Side-chain substitutions in a minibinder against oxidized purine nucleoside triphosphate hydrolase

The target is a mammalian oxidized purine nucleoside triphosphate hydrolase, with the sequence: MGTSRLYTLVLVLQPQRVLLGMKKRGFGIGRWNGFGGKVLEGETIEDGAKRELWEESGLVVDTLHKVGRVMFEFQGEPELMDVHIFCTDKVQGTPVESDEMRPQWFPLDQIPFSDMWPDDCYWFPLLLQKKKFQGYFKFQGQHTILDYTLQEVDTV

The starting design is a minibinder of 73 residues: MPRWLRLFFDFMIDNAERLIENGRNSEELRRALQILRFLRDHASGGDNTTVLIWLAHFAIQQAIEANRRRREQ

Predicted structure:
């Protein structure tokens, strides 16, 4: 295991729908994802999550809830991604397309898992059932999960 | 079964098939794949969703653990 870097991921999840963004450039281009990115020096993880949500979708949030933490390893890459996952059902504003993301609401029975990162399908069901979770995924390339752990937790 | 749960099983099955095709073909992984297909094909009702999700994970995790032990020998 090498060094790790902090990332955030925010799911705006309401009773009947979830907001995802189509990644328009960079790592993960062409996939639907939650909103997030690297945590910057001088900010808390939660503040980074709020900032990224605003930068990528224009949405403002008051309170985020920790729902998961997932460590990612990509075979051949020395740095691990330490991803802190948050959820909220209350945001201010209307989602706006940015240079990075094109937001879209999806009904919960139409989440586009085949056009998302493969691990999302493994833990999204826990999110939808209001469970908190912790995990690790090892990828070969961007499509194959070589190894993983995933478990429900009381505290993230 | 809800559509997202069928997609969950299909995705796990697809990943297991890729692992087999790429050289991780073990008896444990083939058995896990059979269990996943059985759960996908015979599961019913939303009342069992949490149980089905964790049965699927358990099946795959057993195969992963067996392979890890073999690699460490």

The site spans a target helix carrying C121, Y122, P125, L126 and Q129, a nearby loop around F113 and S114, and a stretch of strand from H143 to E152. Binder helix 1 initially lays W4, F8, F11 and M12 against the target helix, while N15, R18, L19 and the loop residue R24 meet the strand. Binder helix 3 contributes T50 and W54, and gathers H57, I60, Q61 and I64 around target Y148. Throughout, residues numbered above 100 belong to the target.

All structures and outcomes here are computed, so each change in binding is a prediction and not a measurement. Each trial modifies the working design, meaning the best so far, and is compared with it.

Trial 1 makes M12->R in helix 1, and predicted binding is far weaker. The methionine rests against target Y122, whereas the arginine variant cannot be placed reliably on the target. A likely reason is the cost of burying a charge where a flexible, nonpolar side chain covered an aromatic ring.

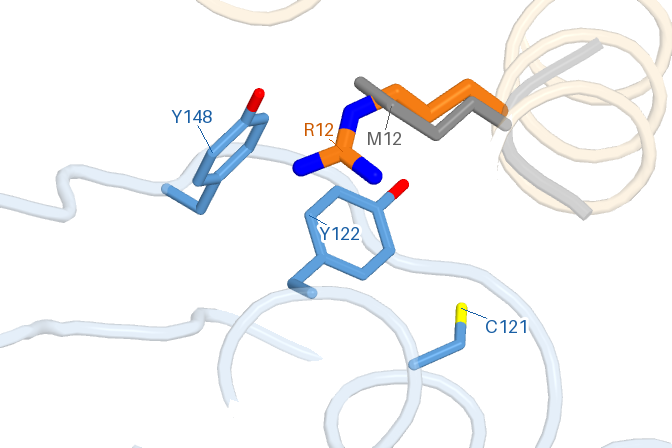
M12->R is shown with the old side chain in gray, the new one in orange, and target C121, Y122 and Y148 in blue. These views use one predicted model apiece and draw its polar contacts as dashes; the text follows the consensus of the predictions, so the two can differ.

In trial 2, T50->N in helix 3 leaves predicted binding about the same. The threonine hydrogen-bonds to target Q129, while the asparagine only grazes Q129 and E152. That bond therefore seems to contribute little, and the working design keeps T50.

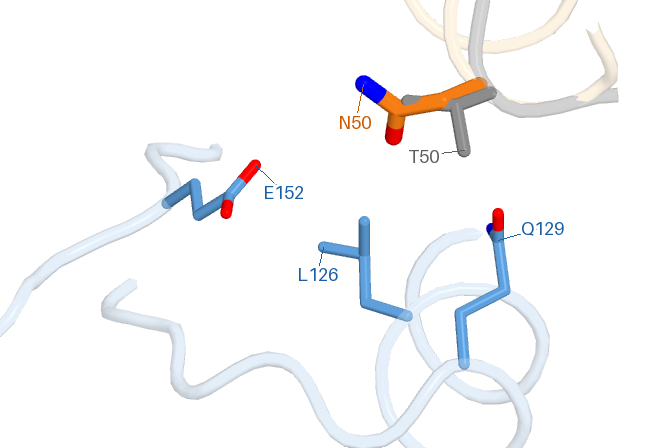
T50->N is shown beside target L126, Q129 and E152.

Trial 3 combines F8->N in helix 1 with R24->E in the loop, and comes out far behind in the prediction. F8 ordinarily covers target C121 and Y122, while R24 lies against L146, bonds to its backbone and forms a salt bridge with D147. The variant has no dependable binding mode. Either the lost aromatic surface or a negative charge facing D147 could be responsible.

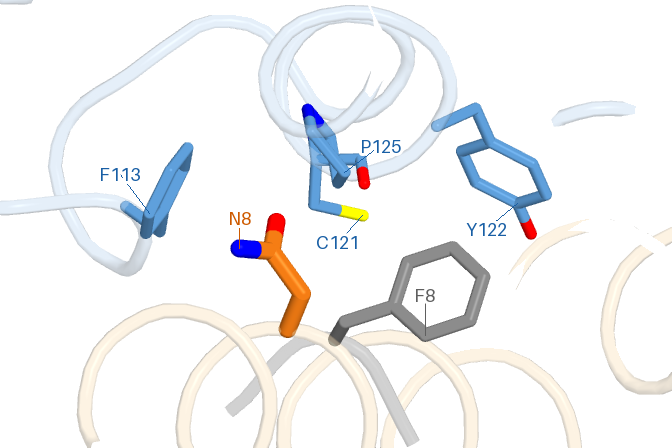
F8->N is shown with target F113, C121, Y122 and P125.

With R18->A in helix 1, trial 4 underperforms in silico. The arginine hydrogen-bonds to target T144 and the backbone of H143, and alanine is too short to keep any lasting contact. Binder W4 and F8 gain packing on the target helix, but N15 loses its packing on I145 and T50 its bond to Q129. The extra packing apparently does not repay a looser hold on the strand.

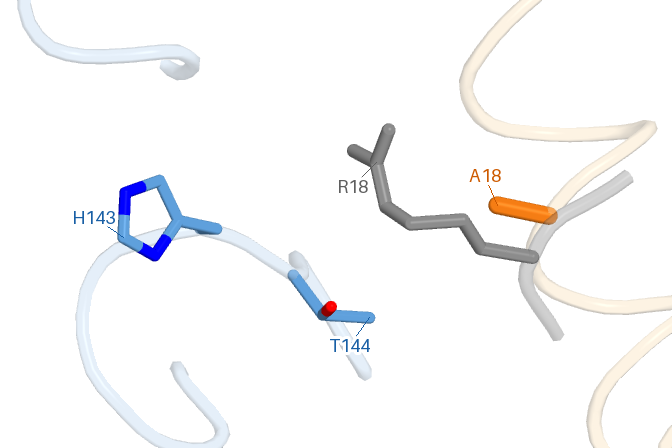
R18->A is shown next to target H143 and T144.

Trial 5 pairs N15->F in helix 1 with I53->W in helix 3, and predicted binding is weaker. The phenylalanine spreads over target I145 to Y148 but gives up the asparagine's hydrogen bond to the I145 backbone. The tryptophan, replacing a residue that hardly reached the target, contacts Y122, P125 and L126 and bonds to the Y122 backbone. Meanwhile binder R18 loses its bond to H143, and W54 leaves L126 and L150. The larger side chains may gain their contacts at their neighbours' expense.

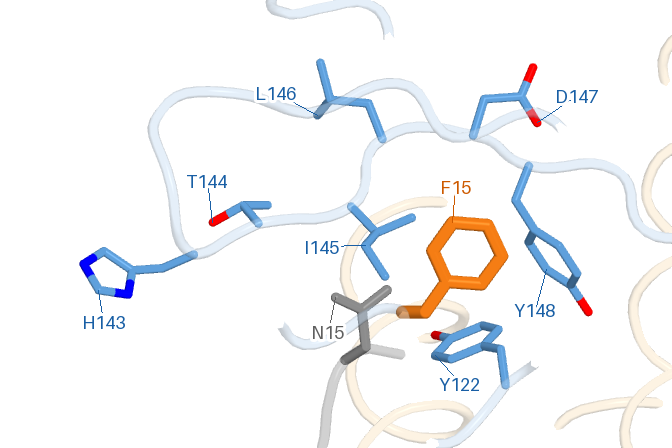
N15->F is shown against target Y122 and the strand from H143 to Y148.

Trial 6 introduces L19->N in helix 1 with I53->A and R71->L in helix 3, and comes out ahead in the prediction. Where the leucine leaned on target L146, N19 hydrogen-bonds to the backbone of I145. Position 53 gives up marginal contact with P125 and Q129, and position 71 has no stable contact in either form. Elsewhere, binder N22 gains a bond to target Q140, while W54 and H57 lose some packing around L150. An amide suits exposed strand backbone, which makes N19 a plausible contributor, but its effect is not isolated. All three substitutions enter the working design.

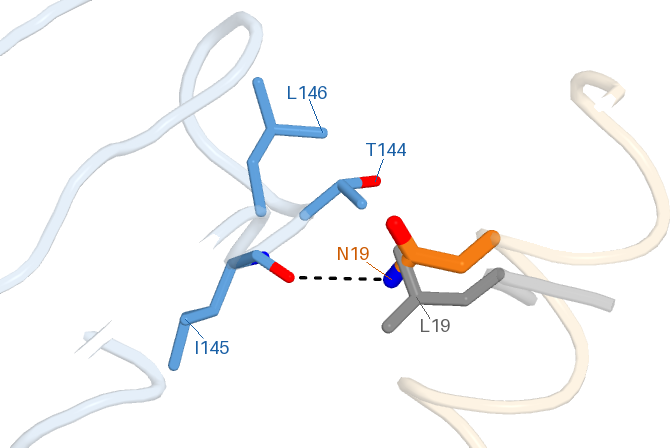
L19->N is shown alongside target T144, I145 and L146.

In trial 7, N15->Y and H57->L together make predicted binding far weaker. No credible complex emerges. Tyrosine removes the amide that bonds to the target I145 backbone, and leucine removes a helix 3 ring that contacts Y122 and Y148 and hydrogen-bonds to the latter. Either loss could account for the result.

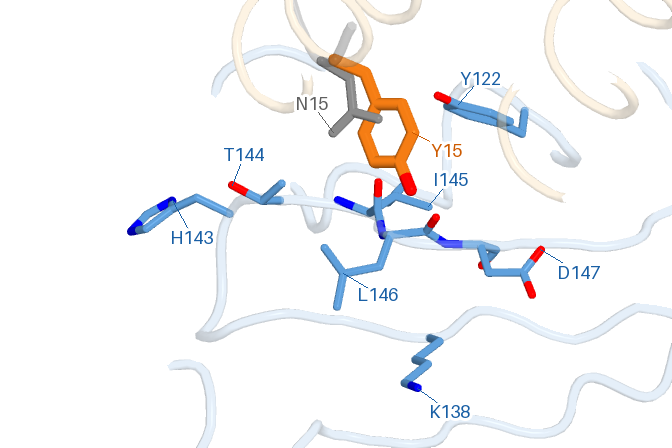
N15->Y, with the variant laid onto the earlier design's pose, is shown near target Y122, K138 and H143 to D147.

Trial 8 makes S26->Y in the loop and I60->M in helix 3, and outperforms the working design in silico. Position 26 has no persistent target contact before or after, and both residues at position 60 lie on target Y148. The longer, more flexible methionine may fit that ring better, although the contacts themselves do not explain the gain. Both substitutions are carried forward.

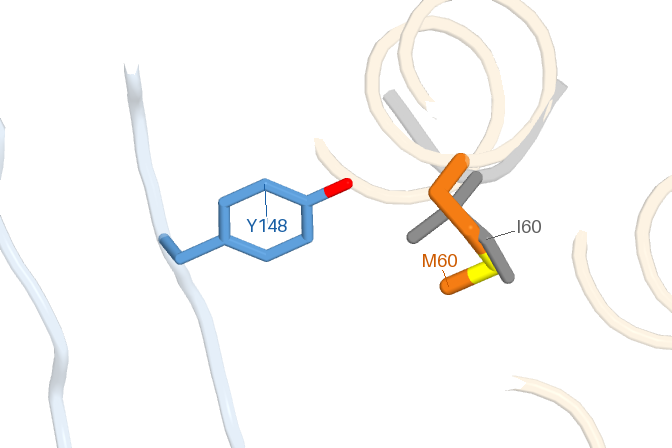
I60->M is shown against target Y148.

Trial 9 tests N19->S, which falls far behind in the prediction. The asparagine bonds to the backbone of target I145, and with serine the binder finds no well-defined placement. Serine can also form hydrogen bonds, but it may be too short to reach a strand that both asparagine and the original leucine touch.

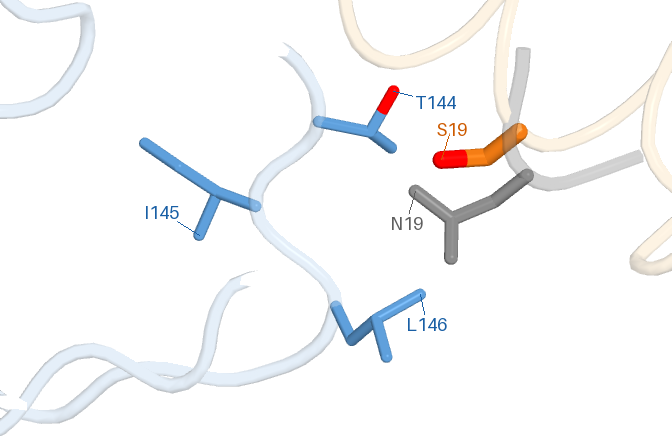
N19->S is shown beside target T144, I145 and L146.

Trial 10 brings together F8->W, R18->M and I64->V, and predicted binding is much weaker. In the working design, F8 meets target Y122, R18 lies on T144 and bonds to the H143 backbone, and I64 covers D147 and Y148. The variant's position on the target is uncertain. Losing the arginine's hydrogen bonding fits trial 4, but a bulkier ring at 8 or a smaller side chain at 64 may add to the cost.

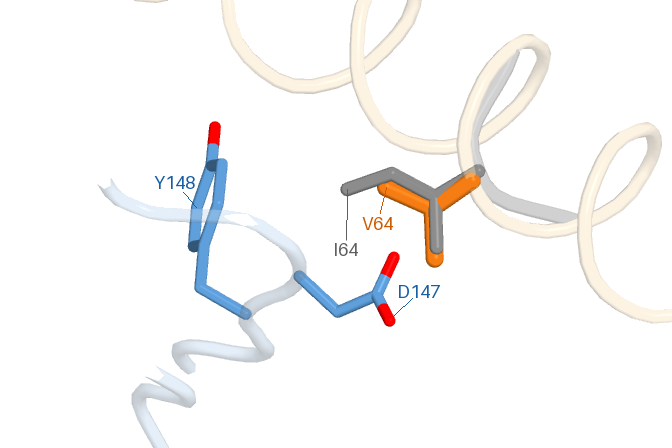
I64->V, with the variant superimposed on the earlier design's pose, is shown with target D147 and Y148.

In trial 11, I64->Y in helix 3 comes out roughly level in the prediction. The tyrosine keeps the contacts with target D147 and Y148 and extends to L146, while binder Q61 gains contact with T149 and a bond to the L150 backbone. The salt bridge to D147 passes from binder R24 to R68. The interface seems to rearrange without net benefit, and I64 stays.

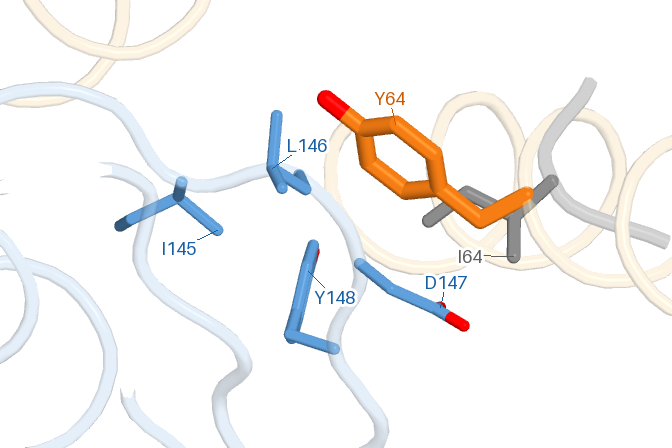
I64->Y is shown over target I145, L146, D147 and Y148.

Trial 12 makes N15->V alone and underperforms by a wide margin in silico. The asparagine both touches target I145 and bonds to its backbone, whereas the valine variant yields no reliable complex. Valine is similar in size but branched close to the main chain and unable to form side-chain hydrogen bonds, which suggests that filling the space is not enough.

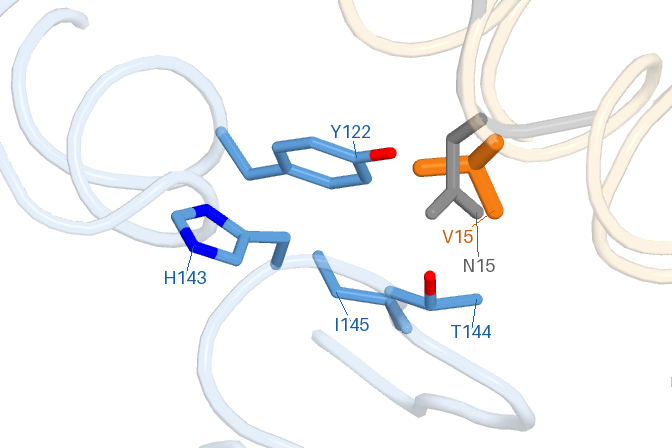
N15->V, with the variant laid onto the earlier design's pose, is shown near target Y122, H143, T144 and I145.

Trial 13 combines the reversion N19->L with W54->E in helix 3, and predicted binding is essentially unchanged. L19 trades the bond to the target I145 backbone for packing on L146, and the glutamate abandons the tryptophan's contacts with L126 and E152. Binder F8 regains C121, R18 bonds to T144 instead of resting on it, and M60 loses contact with Y148. Unless opposing effects cancel, neither the amide at 19 nor the large ring at 54 appears essential. The working design retains both.

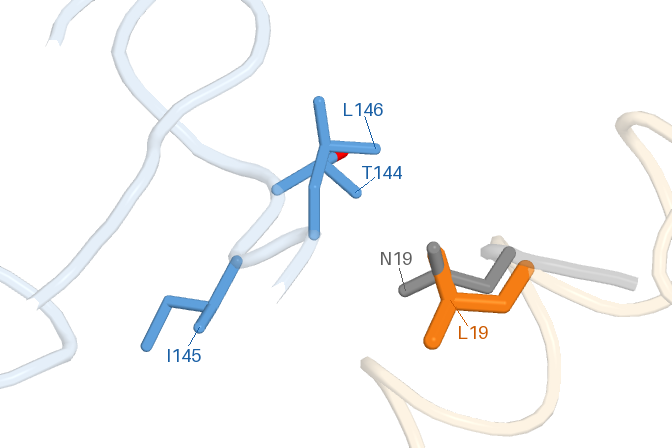
N19->L is shown with target T144, I145 and L146.

With M60->T, trial 14 comes out behind in the prediction. Both side chains touch target Y148, so the difference presumably lies in the quality of the packing. A short, partly polar threonine offers an aromatic ring less nonpolar surface than methionine does.

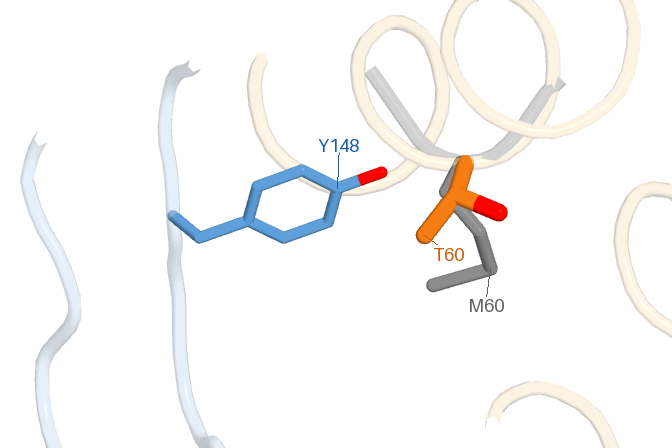
M60->T is shown next to target Y148.

In trial 15, N15->S makes predicted binding far weaker. The contact of N15 with target I145 and its backbone gives way to a complex too uncertain to interpret. Taken with the valine result, this suggests that polarity alone is no more sufficient than size, and that the site favors the reach and geometry of the asparagine amide.

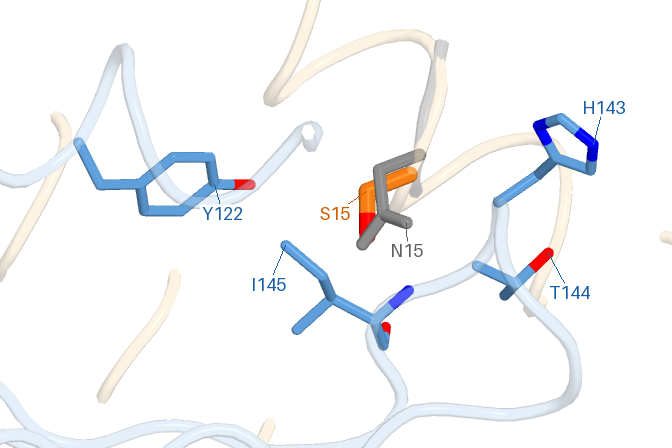
N15->S, with the variant placed on the earlier design's pose, is shown beside target Y122, H143, T144 and I145.

Trial 16 joins F11->R in helix 1 to M60->S and Q61->K in helix 3, and greatly underperforms in silico. F11 lies on target F113, S114 and C121, while the arginine bonds to the backbones of F113 and M116 and touches P118 and C121. At target Y148, S60 scarcely makes contact, and K61 keeps the packing but not the glutamine's backbone bond. Binder R18 also loses its bond to H143, and R24 its salt bridge with D147. Poorer coverage of Y148 agrees with trial 14, though the cost cannot be assigned to one substitution.

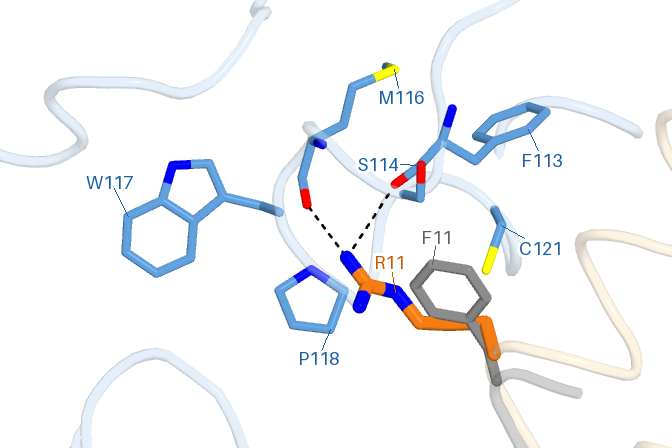
F11->R is shown among target F113, S114, M116, W117, P118 and C121.

Trial 17 makes F11->A, and predicted binding is stronger. The ring's packing on target F113, S114 and C121 disappears, and the alanine only brushes C121 and Y122. Across the interface, binder Q61 gains contact with T149 and a hydrogen bond to the L150 backbone. Removing bulk may let the binder settle more comfortably, although the same Q61 contacts bring no net gain in trial 11 and are unlikely to be the whole explanation. A11 joins the working design.

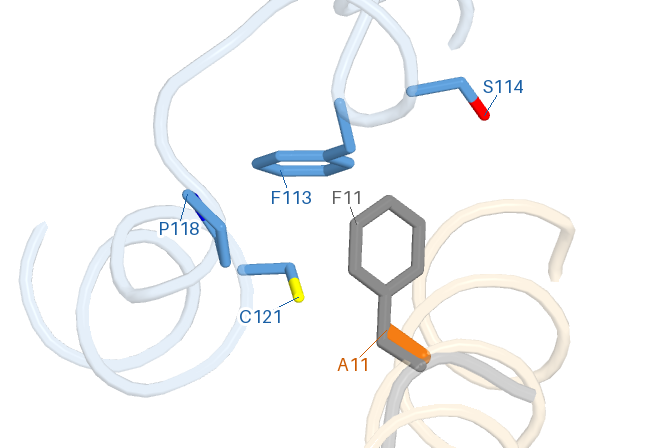
F11->A is shown with target F113, S114, P118 and C121.

Trial 18 pairs N22->D in helix 1 with I64->L, and comes out behind in the prediction. Position 22 remains at the fringe of target Q140 and T144, while L64 adds L146 to the contacts with D147 and Y148. Binder R68 gains a salt bridge with D147 and R24 a bond to Q140, but R18 and R24 lose their bonds to the backbones of H143 and L146, and M12 leaves Y148. The backbone bonds may be worth more than their replacements.

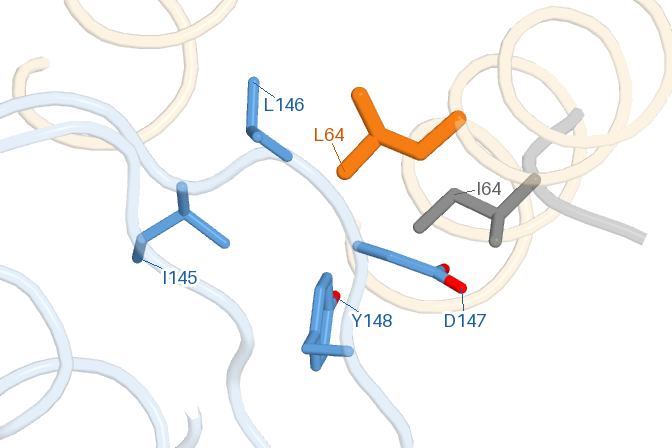
I64->L is shown against target I145, L146, D147 and Y148.

Trial 19 changes helix 1 through L7->I, M12->W and N15->D, and predicted binding is far weaker. The binder adopts a different pose. Position 7 moves from target F113 to L108, and position 12 from Y122 and Y148 to F113, S114 and C121. D15 leaves I145 for the target loop, where it hydrogen-bonds to F113 and S114. Added bulk at 12 could disfavor the original arrangement, as could an aspartate that lacks the amide's hydrogen-bond donor.

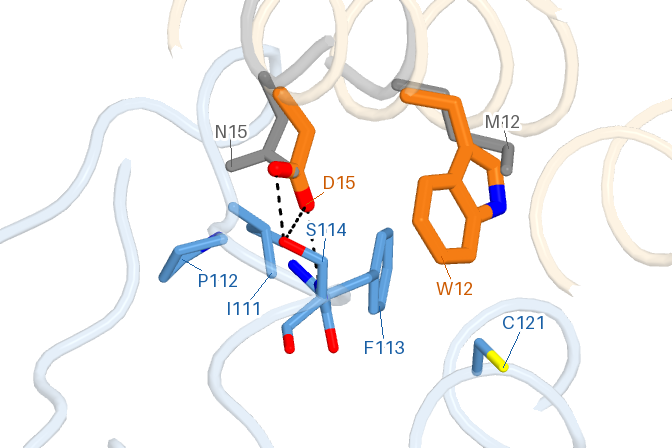
N15->D and M12->W, with the old binder laid onto the new pose, are shown near target I111 to S114 and C121.

The best design overall is the one from trial 17, which carries F11->A, L19->N, S26->Y, I53->A, I60->M and R71->L. Its predicted binding is far stronger than that of the starting design, and its interface is modelled with confidence.

Its sequence is: MPRWLRLFFDAMIDNAERNIENGRNYEELRRALQILRFLRDHASGGDNTTVLAWLAHFAMQQAIEANRRRLEQ

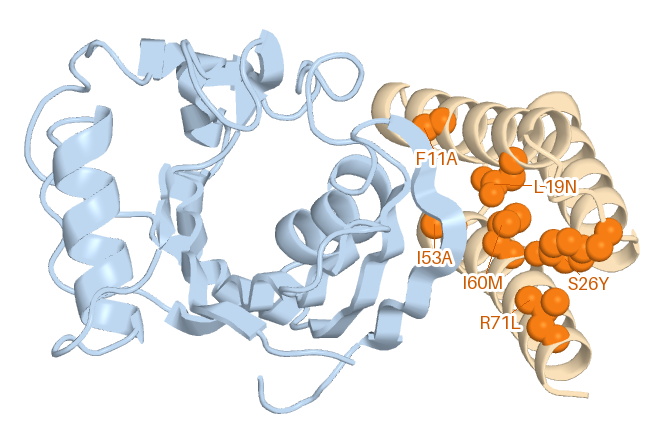
The whole final complex is shown with the target in pale blue, the binder in pale orange and the side chains that differ from the start as orange spheres.

Against this target, the predictions favor a binder that hydrogen-bonds to the strand backbone from H143 to L146. The clearest preferences are asparagine at binder position 15 and arginine at 18, each supported by single substitutions. Position 19 appears to need enough length to reach the strand, which asparagine or leucine provides. R24 extends this hold to target L146 and D147, although it is never varied alone.

The predictions also favor covering target Y122 and Y148 with largely nonpolar surface. Methionine is preferred to arginine at binder position 12 and to threonine at 60, while the support for F8, H57 and Q61 comes from their contacts and from combined substitutions. Position 64 accepts isoleucine or tyrosine, positions 50 and 54 seem tolerant, and position 11 does better with alanine than with phenylalanine. The changes to avoid, in these predictions, are a positive charge at 12, short side chains at 18, 19 or 60, any of the tested replacements for N15, and added bulk that gains contact at the expense of hydrogen bonds to the target strand.